# Mutating a minibinder against a DUF4165 domain

The target comes from a DUF4165 domain-containing protein of Enterobacteriaceae: MTLNLISGLDRYERVTVTRDSDKKVMYSSVSTKTSVADRIVAADGTEYYGKDMVLPALGEGTFTVVNETLDIRQTVVSTSTYHFIVD

The starting design is a minibinder of 90 residues: PKTRFPLTAIDGKDVEVEIDGDKVTISVDGKKLIYVEGIPSVLQLENEFILKMPAPKDKEVIEDLKKKQNEFIKVRVIGDYLYIYIFVKN

Predicted complex (target, then binder):
Amino acid sequence: MTLNLISGLDRYERVTVTRDSDKKVMYSSVSTKTSVADRIVAADGTEYYGKDMVLPALGEGTFTVVNETLDIRQTVVSTSTYHFIVD
Amino acid sequence: PKTRFPLTAIDGKDVEVEIDGDKVTISVDGKKLIYVEGIPSVLQLENEFILKMPAPKDKEVIEDLKKKQNEFIKVRVIGDYLYIYIFVKN
């Protein structure tokens, strides 16, 4: 499965995927810096920039994704969270 | 394995996106509405869920998908990519 993790241009994405049942961190990665090639277009025409991240096999369960957008100094400038189920 | 994203549309209907490798199914209130083949990138914003995948080469597939649009599901082709938008409650 591939997640595209929204941030902004010239930013990094730090993603953490946690299994809800036991809070185990199943995946953690920091992307390369976003560029104009990473554009994704929202329904209202707003352009976002985010790297695709391919997740490893997670097994069955419910998972929470925390995506942290980092500036060039590695400071978190925004955070998003979402959930999915594997079965 | 199958990955499922349970969502609530802006009108309150239950929407589920199911991804099984390159097979994407979108169900509304338990009824399959959209089926498309492609490996999607998944993005969740505050008020919409976005699937981005390489656009199907068959234009009839694209047109059939557009016929499935409604108040909370929109389909667009932008460049070489197919976008499916689902407008959701938060």

The binder meets the target in three areas. Its first strand pairs with the target's C-terminal strand, near target Phe84, Ile85 and Asp87. Its fifth strand pairs with the target's N-terminal strand, near target Thr2 and Asn4. Side chains from its sixth to eighth strands cover the target stretch from Arg39 to Ala43.

All structures and changes in binding here are computed, not measured. Each trial starts from the best design so far and is compared with it.

## Trial 1: K2Y

K2Y on the binder lowers predicted binding. Lys2, in the binder's opening loop, forms a backbone hydrogen bond with target Asp87. Tyrosine keeps this bond and adds packing and further hydrogen bonding to the aspartate. These additions do not pay off, perhaps because a positive charge is more useful beside an acidic residue.

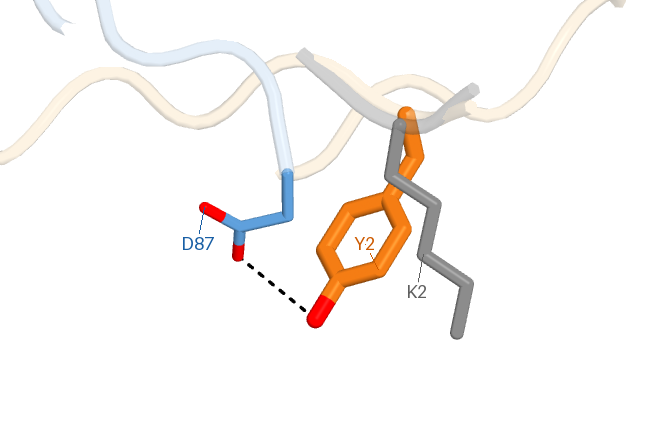
K2Y beside target Asp87, with the old side chain in gray, the new one in orange and the target in blue. Each close-up shows one of several predicted models, with close polar atoms joined by dashes; some don't hold up in repeat predictions, and the text doesn't count them.

## Trial 2: L45D

L45D is predicted to leave affinity about as it is. Leu45, in the loop after the binder's fifth strand, rests against target Ile6 and Tyr48. Aspartate reaches only Ile6, and binder Glu48 and Lys52 lose hydrogen bonds to the target backbone. The contacts do not explain why these losses cost so little. Leu45 is retained.

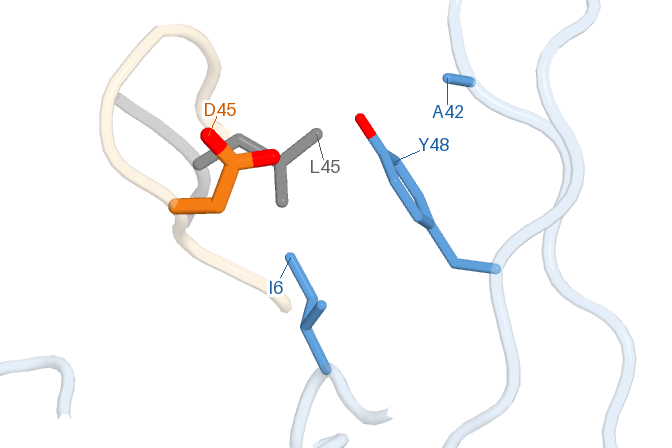
L45D with target Ile6, Ala42 and Tyr48.

## Trial 3: P40M

P40M is expected to make the binder inferior to the best design so far. Pro40, in the loop before the fifth strand, only grazes target Thr2, and methionine merely brushes Thr2 and Asp52. Binder Phe5 and Ile50 gain some packing, so the contacts offer no explanation. Proline's rigidity may help to shape the loop.

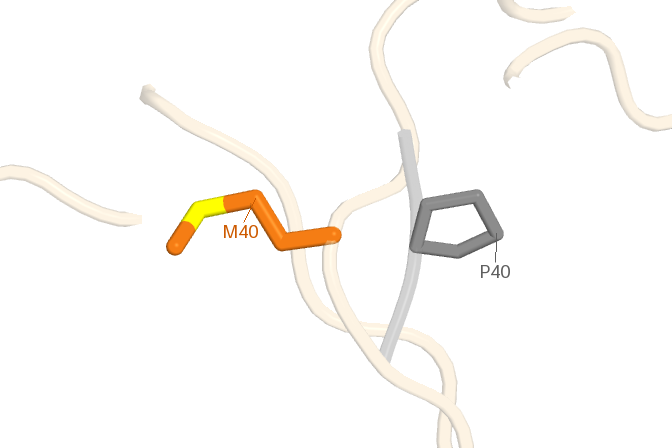
P40M, with the old binder laid onto the new pose and no target residue near enough to draw.

## Trial 4: F5M and S41T

With F5M and S41T together, computed binding weakens. Phe5, on the binder's first strand, lies against target Met1, Tyr82 and Phe84, whereas methionine keeps only Met1. On the fifth strand, threonine preserves Ser41's hydrogen bond to target Asp52 and adds packing against Asn4 and Asp52. The lost aromatic packing is a plausible cause, but the two effects cannot be separated.

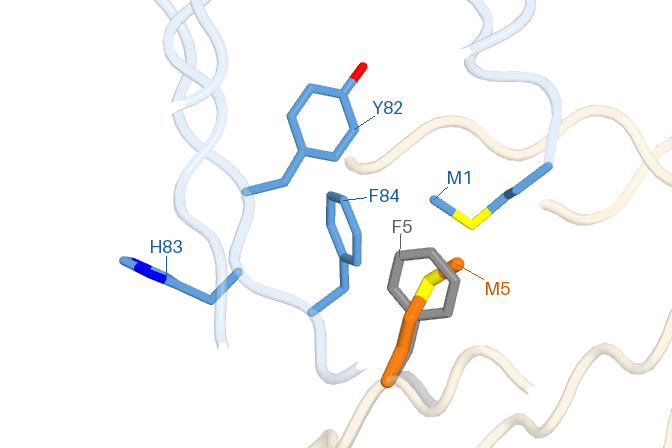
F5M among target Met1, Tyr82, His83 and Phe84.

## Trial 5: Y85M

Y85M brings predicted binding down. Tyr85, on the binder's eighth strand, covers target Val41, Ala42 and Ala43 and hydrogen bonds to the backbone of Val41. Methionine makes no lasting contact, and binder Leu43 also loses its hold on target Ile40. Tyrosine probably suits this stretch because it offers both a flat ring for small nonpolar side chains and a hydroxyl for exposed backbone.

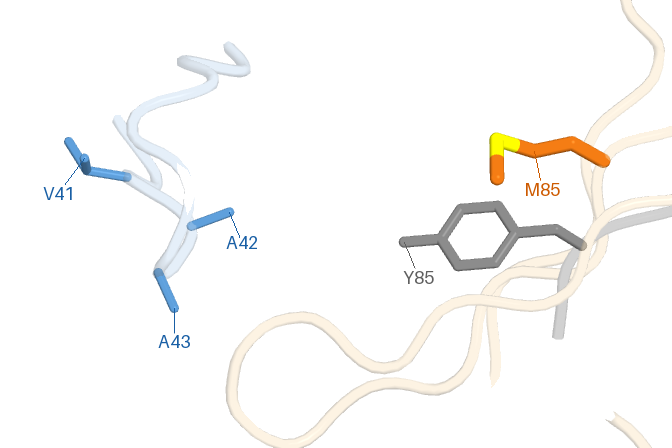
Y85M next to target Val41, Ala42 and Ala43.

## Trial 6: S41N

S41N weakens predicted affinity for the target. Like serine, asparagine hydrogen bonds to target Asp52, but the neighboring binder Val42 loses its backbone bond to target Thr2. A larger side chain here may disturb the strand pairing even while it satisfies the aspartate.

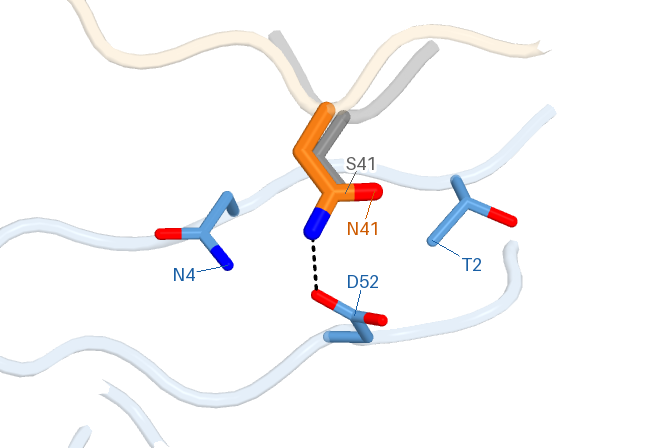
S41N with target Thr2, Asn4 and Asp52.

## Trial 7: E48A and Y83H

E48A with Y83H gives a modelled binder inferior to the best design so far. Glu48, on the sixth strand, hydrogen bonds to the backbone of target Ala43, which alanine's methyl group cannot do. Tyr83, on the eighth strand, packs against target Ile40 and Val41 and bonds to the Val41 backbone, while the shorter histidine scarcely reaches Ile40. Both mutations loosen the hold on the same stretch, and either could be responsible.

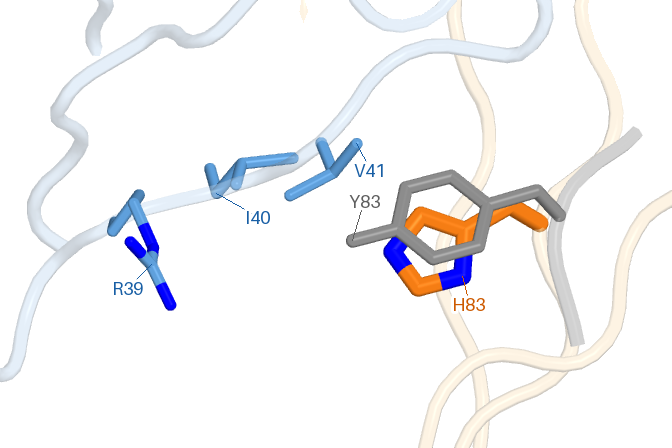
Y83H near target Arg39, Ile40 and Val41.

## Trial 8: R4Q

For R4Q, the prediction is weakened binding. Arg4, on the binder's first strand, pairs through its backbone with target Ile85, lays its side chain against that residue and forms a salt bridge with Asp87. Glutamine keeps the backbone pairing and hydrogen bonds to Asp87, but gives up the packing and the charge. Arginine's length and positive tip both appear useful here.

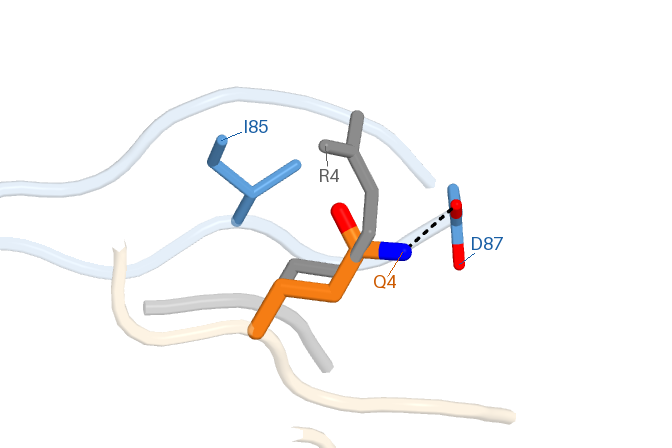
R4Q alongside target Ile85 and Asp87.

## Trial 9: T3V

T3V raises predicted binding over the best design so far. Thr3, on the binder's first strand, sits against target Met1 and Phe84, and valine keeps the same partners. It has nearly the same shape but replaces a hydroxyl with a methyl group, which probably suits these nonpolar neighbors better. Binder Pro1 also comes to rest on target Val86, and binder Ile50 on target Ile40. T3V is carried forward.

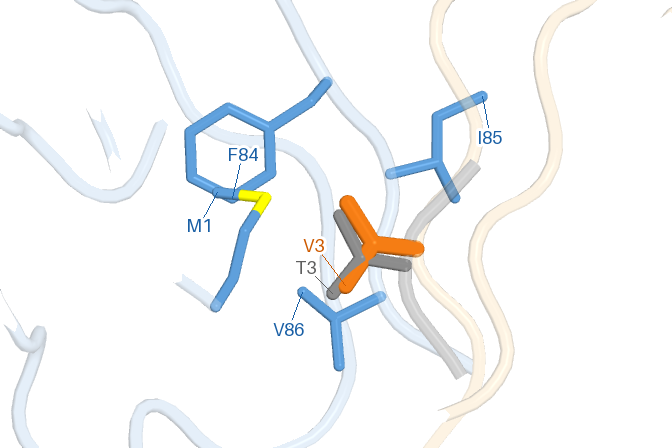
T3V with target Met1, Phe84, Ile85 and Val86.

## Trial 10: E48H and R76F

Together, E48H and R76F reduce predicted affinity. Binder Glu48 and Arg76, the latter on the seventh strand, both hydrogen bond to the backbone of target Ala43. Histidine only skims target Tyr48, and phenylalanine keeps arginine's packing on Ala43 but has no polar group for the bond. Binder Leu43 and Ile50 also slip off target Ile40. Leaving the Ala43 backbone without these partners may be costly, though neither mutation is tested alone.

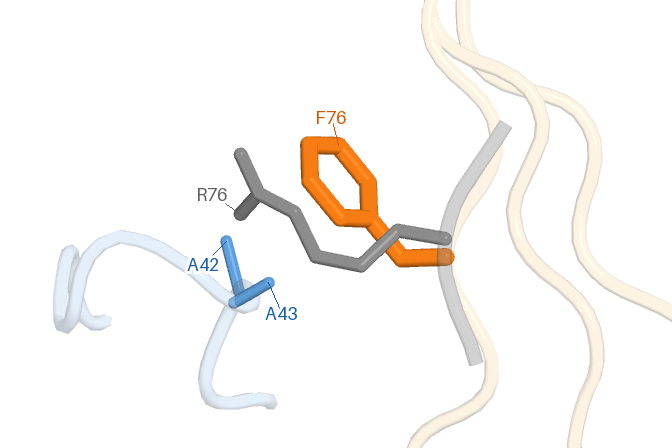
R76F beside target Ala42 and Ala43.

## Trial 11: F5H

F5H is expected to make the binder poorer than the best design so far. Histidine stays against target Phe84 but loses phenylalanine's contacts with Met1 and Tyr82. This mutation stands alone, so it supports what trial 4 could only suggest: the patch seems to prefer a large, wholly nonpolar ring.

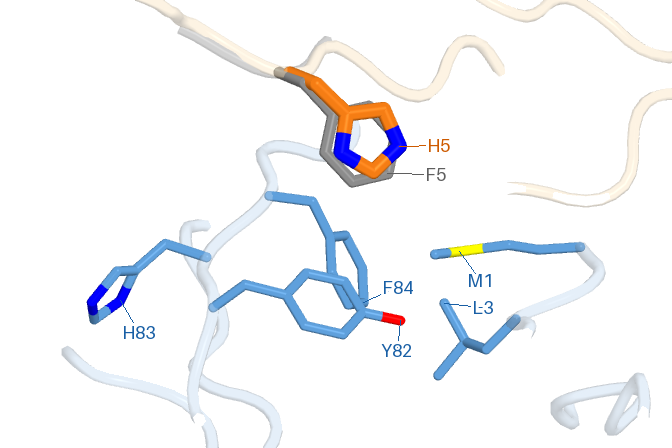
F5H among target Met1, Leu3, Tyr82, His83 and Phe84.

## Trial 12: Y85R

With Y85R, computed binding weakens greatly. Arginine keeps none of tyrosine's contacts with target Val41 to Ala43, and binder Leu43 and Ile50 lose their packing on target Ile40. As with methionine, a flexible chain fails to replace the ring. A charge beside these nonpolar residues may add to the penalty.

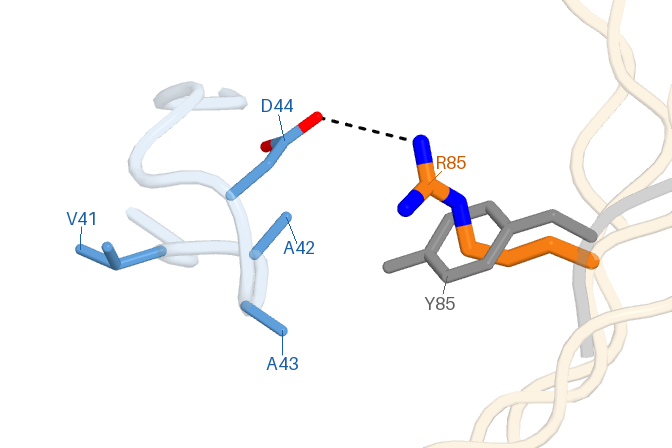
Y85R near target Val41, Ala42, Ala43 and Asp44.

## Trial 13: K2E

K2E sends predicted binding down. The backbone bond to target Asp87 survives, but glutamate places a negative charge close to that aspartate, and binder Phe5 loses contact with target Tyr82. Repulsion is a likely contributor. Since neutral tyrosine also does worse than lysine, the positive charge itself probably helps.

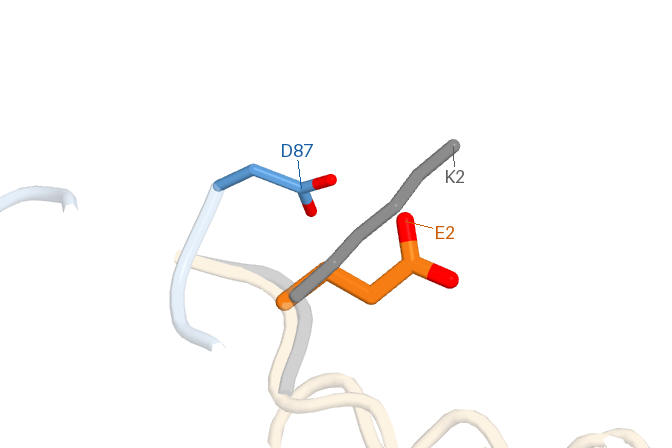
K2E beside target Asp87.

## Trial 14: F5Y and S41Y

F5Y and S41Y together sharply reduce predicted affinity. Binder Tyr5 touches only target Phe84, losing Met1. Binder Tyr41 trades serine's hydrogen bond to target Asp52 for packing against Asn4, Ile40, Gly50 and Asp52 and bonds to the backbone of Leu5 and Lys51. Meanwhile, backbone pairing breaks between binder Lys2 and target Asp87, and between binder Val42 and target Asn4. The added bulk may pry the strands apart, although the blame cannot be assigned to either mutation.

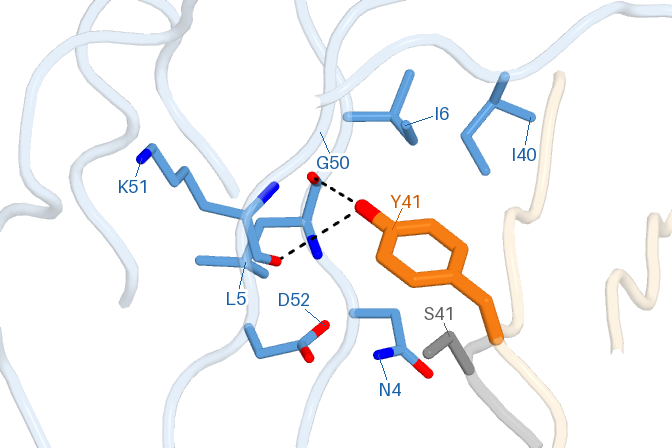
S41Y among target Asn4, Leu5, Ile6, Ile40, Gly50, Lys51 and Asp52.

## Trial 15: I39K and I78V

I39K with I78V is predicted to make the binder superior to the best design so far. Binder position 39, in a loop, has no steady contact with the target as either isoleucine or lysine. On the seventh strand, Ile78 packs against target Val41, which the shorter valine touches only lightly. Binder Arg76 gains a hydrogen bond to the backbone of target Ala42, and binder Tyr83 gains one to that of Arg39. The smaller residue may let its neighbors settle closer, but the lysine could also contribute indirectly. Both mutations are carried forward.

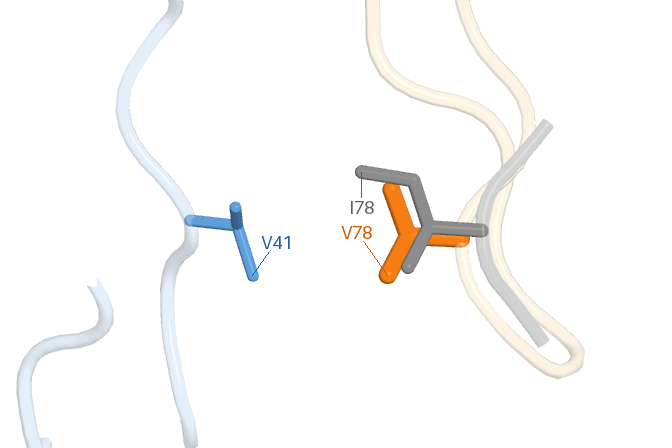
I78V next to target Val41.

## Trial 16: Q44L

For Q44L, computed binding improves on the best design so far. Gln44, on the binder's fifth strand, packs against target Tyr82 and bonds through its backbone to Ser80. Leucine keeps these contacts, adds packing against target Val65 and forms a backbone hydrogen bond to Asn67. Binder Leu7, Leu45 and Phe49 also engage Tyr82, while binder Phe5 lets go of it. A nonpolar side chain probably fits between valine and tyrosine better than an amide does. Q44L is carried forward.

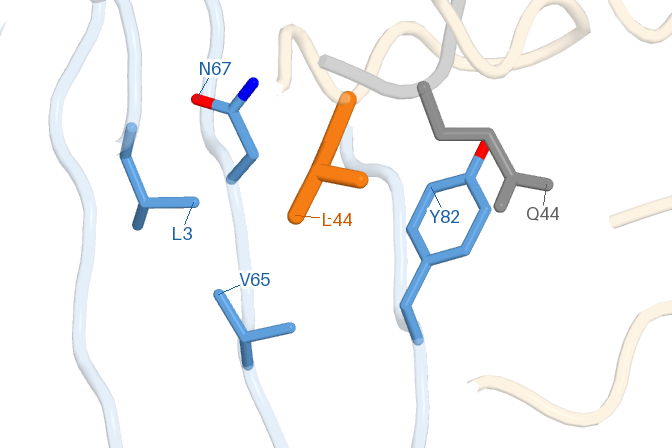
Q44L with target Leu3, Val65, Asn67 and Tyr82.

## The final design

The best design overall carries T3V, I39K, Q44L and I78V. Its predicted binding is far better than that of the starting design, and its interface is modelled with confidence.

Final sequence: PKVRFPLTAIDGKDVEVEIDGDKVTISVDGKKLIYVEGKPSVLLLENEFILKMPAPKDKEVIEDLKKKQNEFIKVRVVGDYLYIYIFVKN

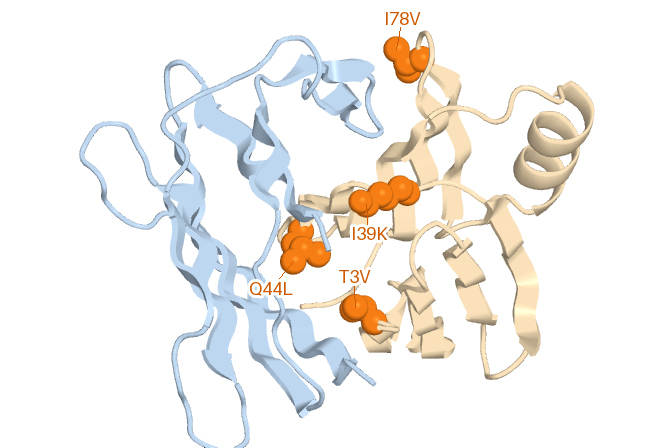
The final complex, with the target in pale blue, the binder in pale orange and the mutated side chains as orange spheres.

## What this target wants from a binder

The predictions favor a binder that pairs with both terminal strands of the target and places nonpolar side chains alongside. Binder Val3 and Phe5 suit target Met1 and Phe84, and binder Leu44 suits target Val65 and Tyr82. Near target Asp87, positive residues are preferred, with arginine at binder position 4 and lysine at 2. Small, polar Ser41 serves target Asp52, and the preceding proline fares better than methionine.

Along target Arg39 to Ala43, the models favor side chains that both pack and hydrogen bond to backbone. The evidence is clearest for binder Tyr85, while Tyr83 and Arg76 are tested only in double mutants. Lys39 and Val78 are likewise supported only as a pair.

The predictions argue against a negative charge near target Asp87, a polar ring at binder position 5, a flexible chain in place of Tyr85 and extra bulk at position 41. New side-chain contacts do not appear to compensate for disrupted strand pairing.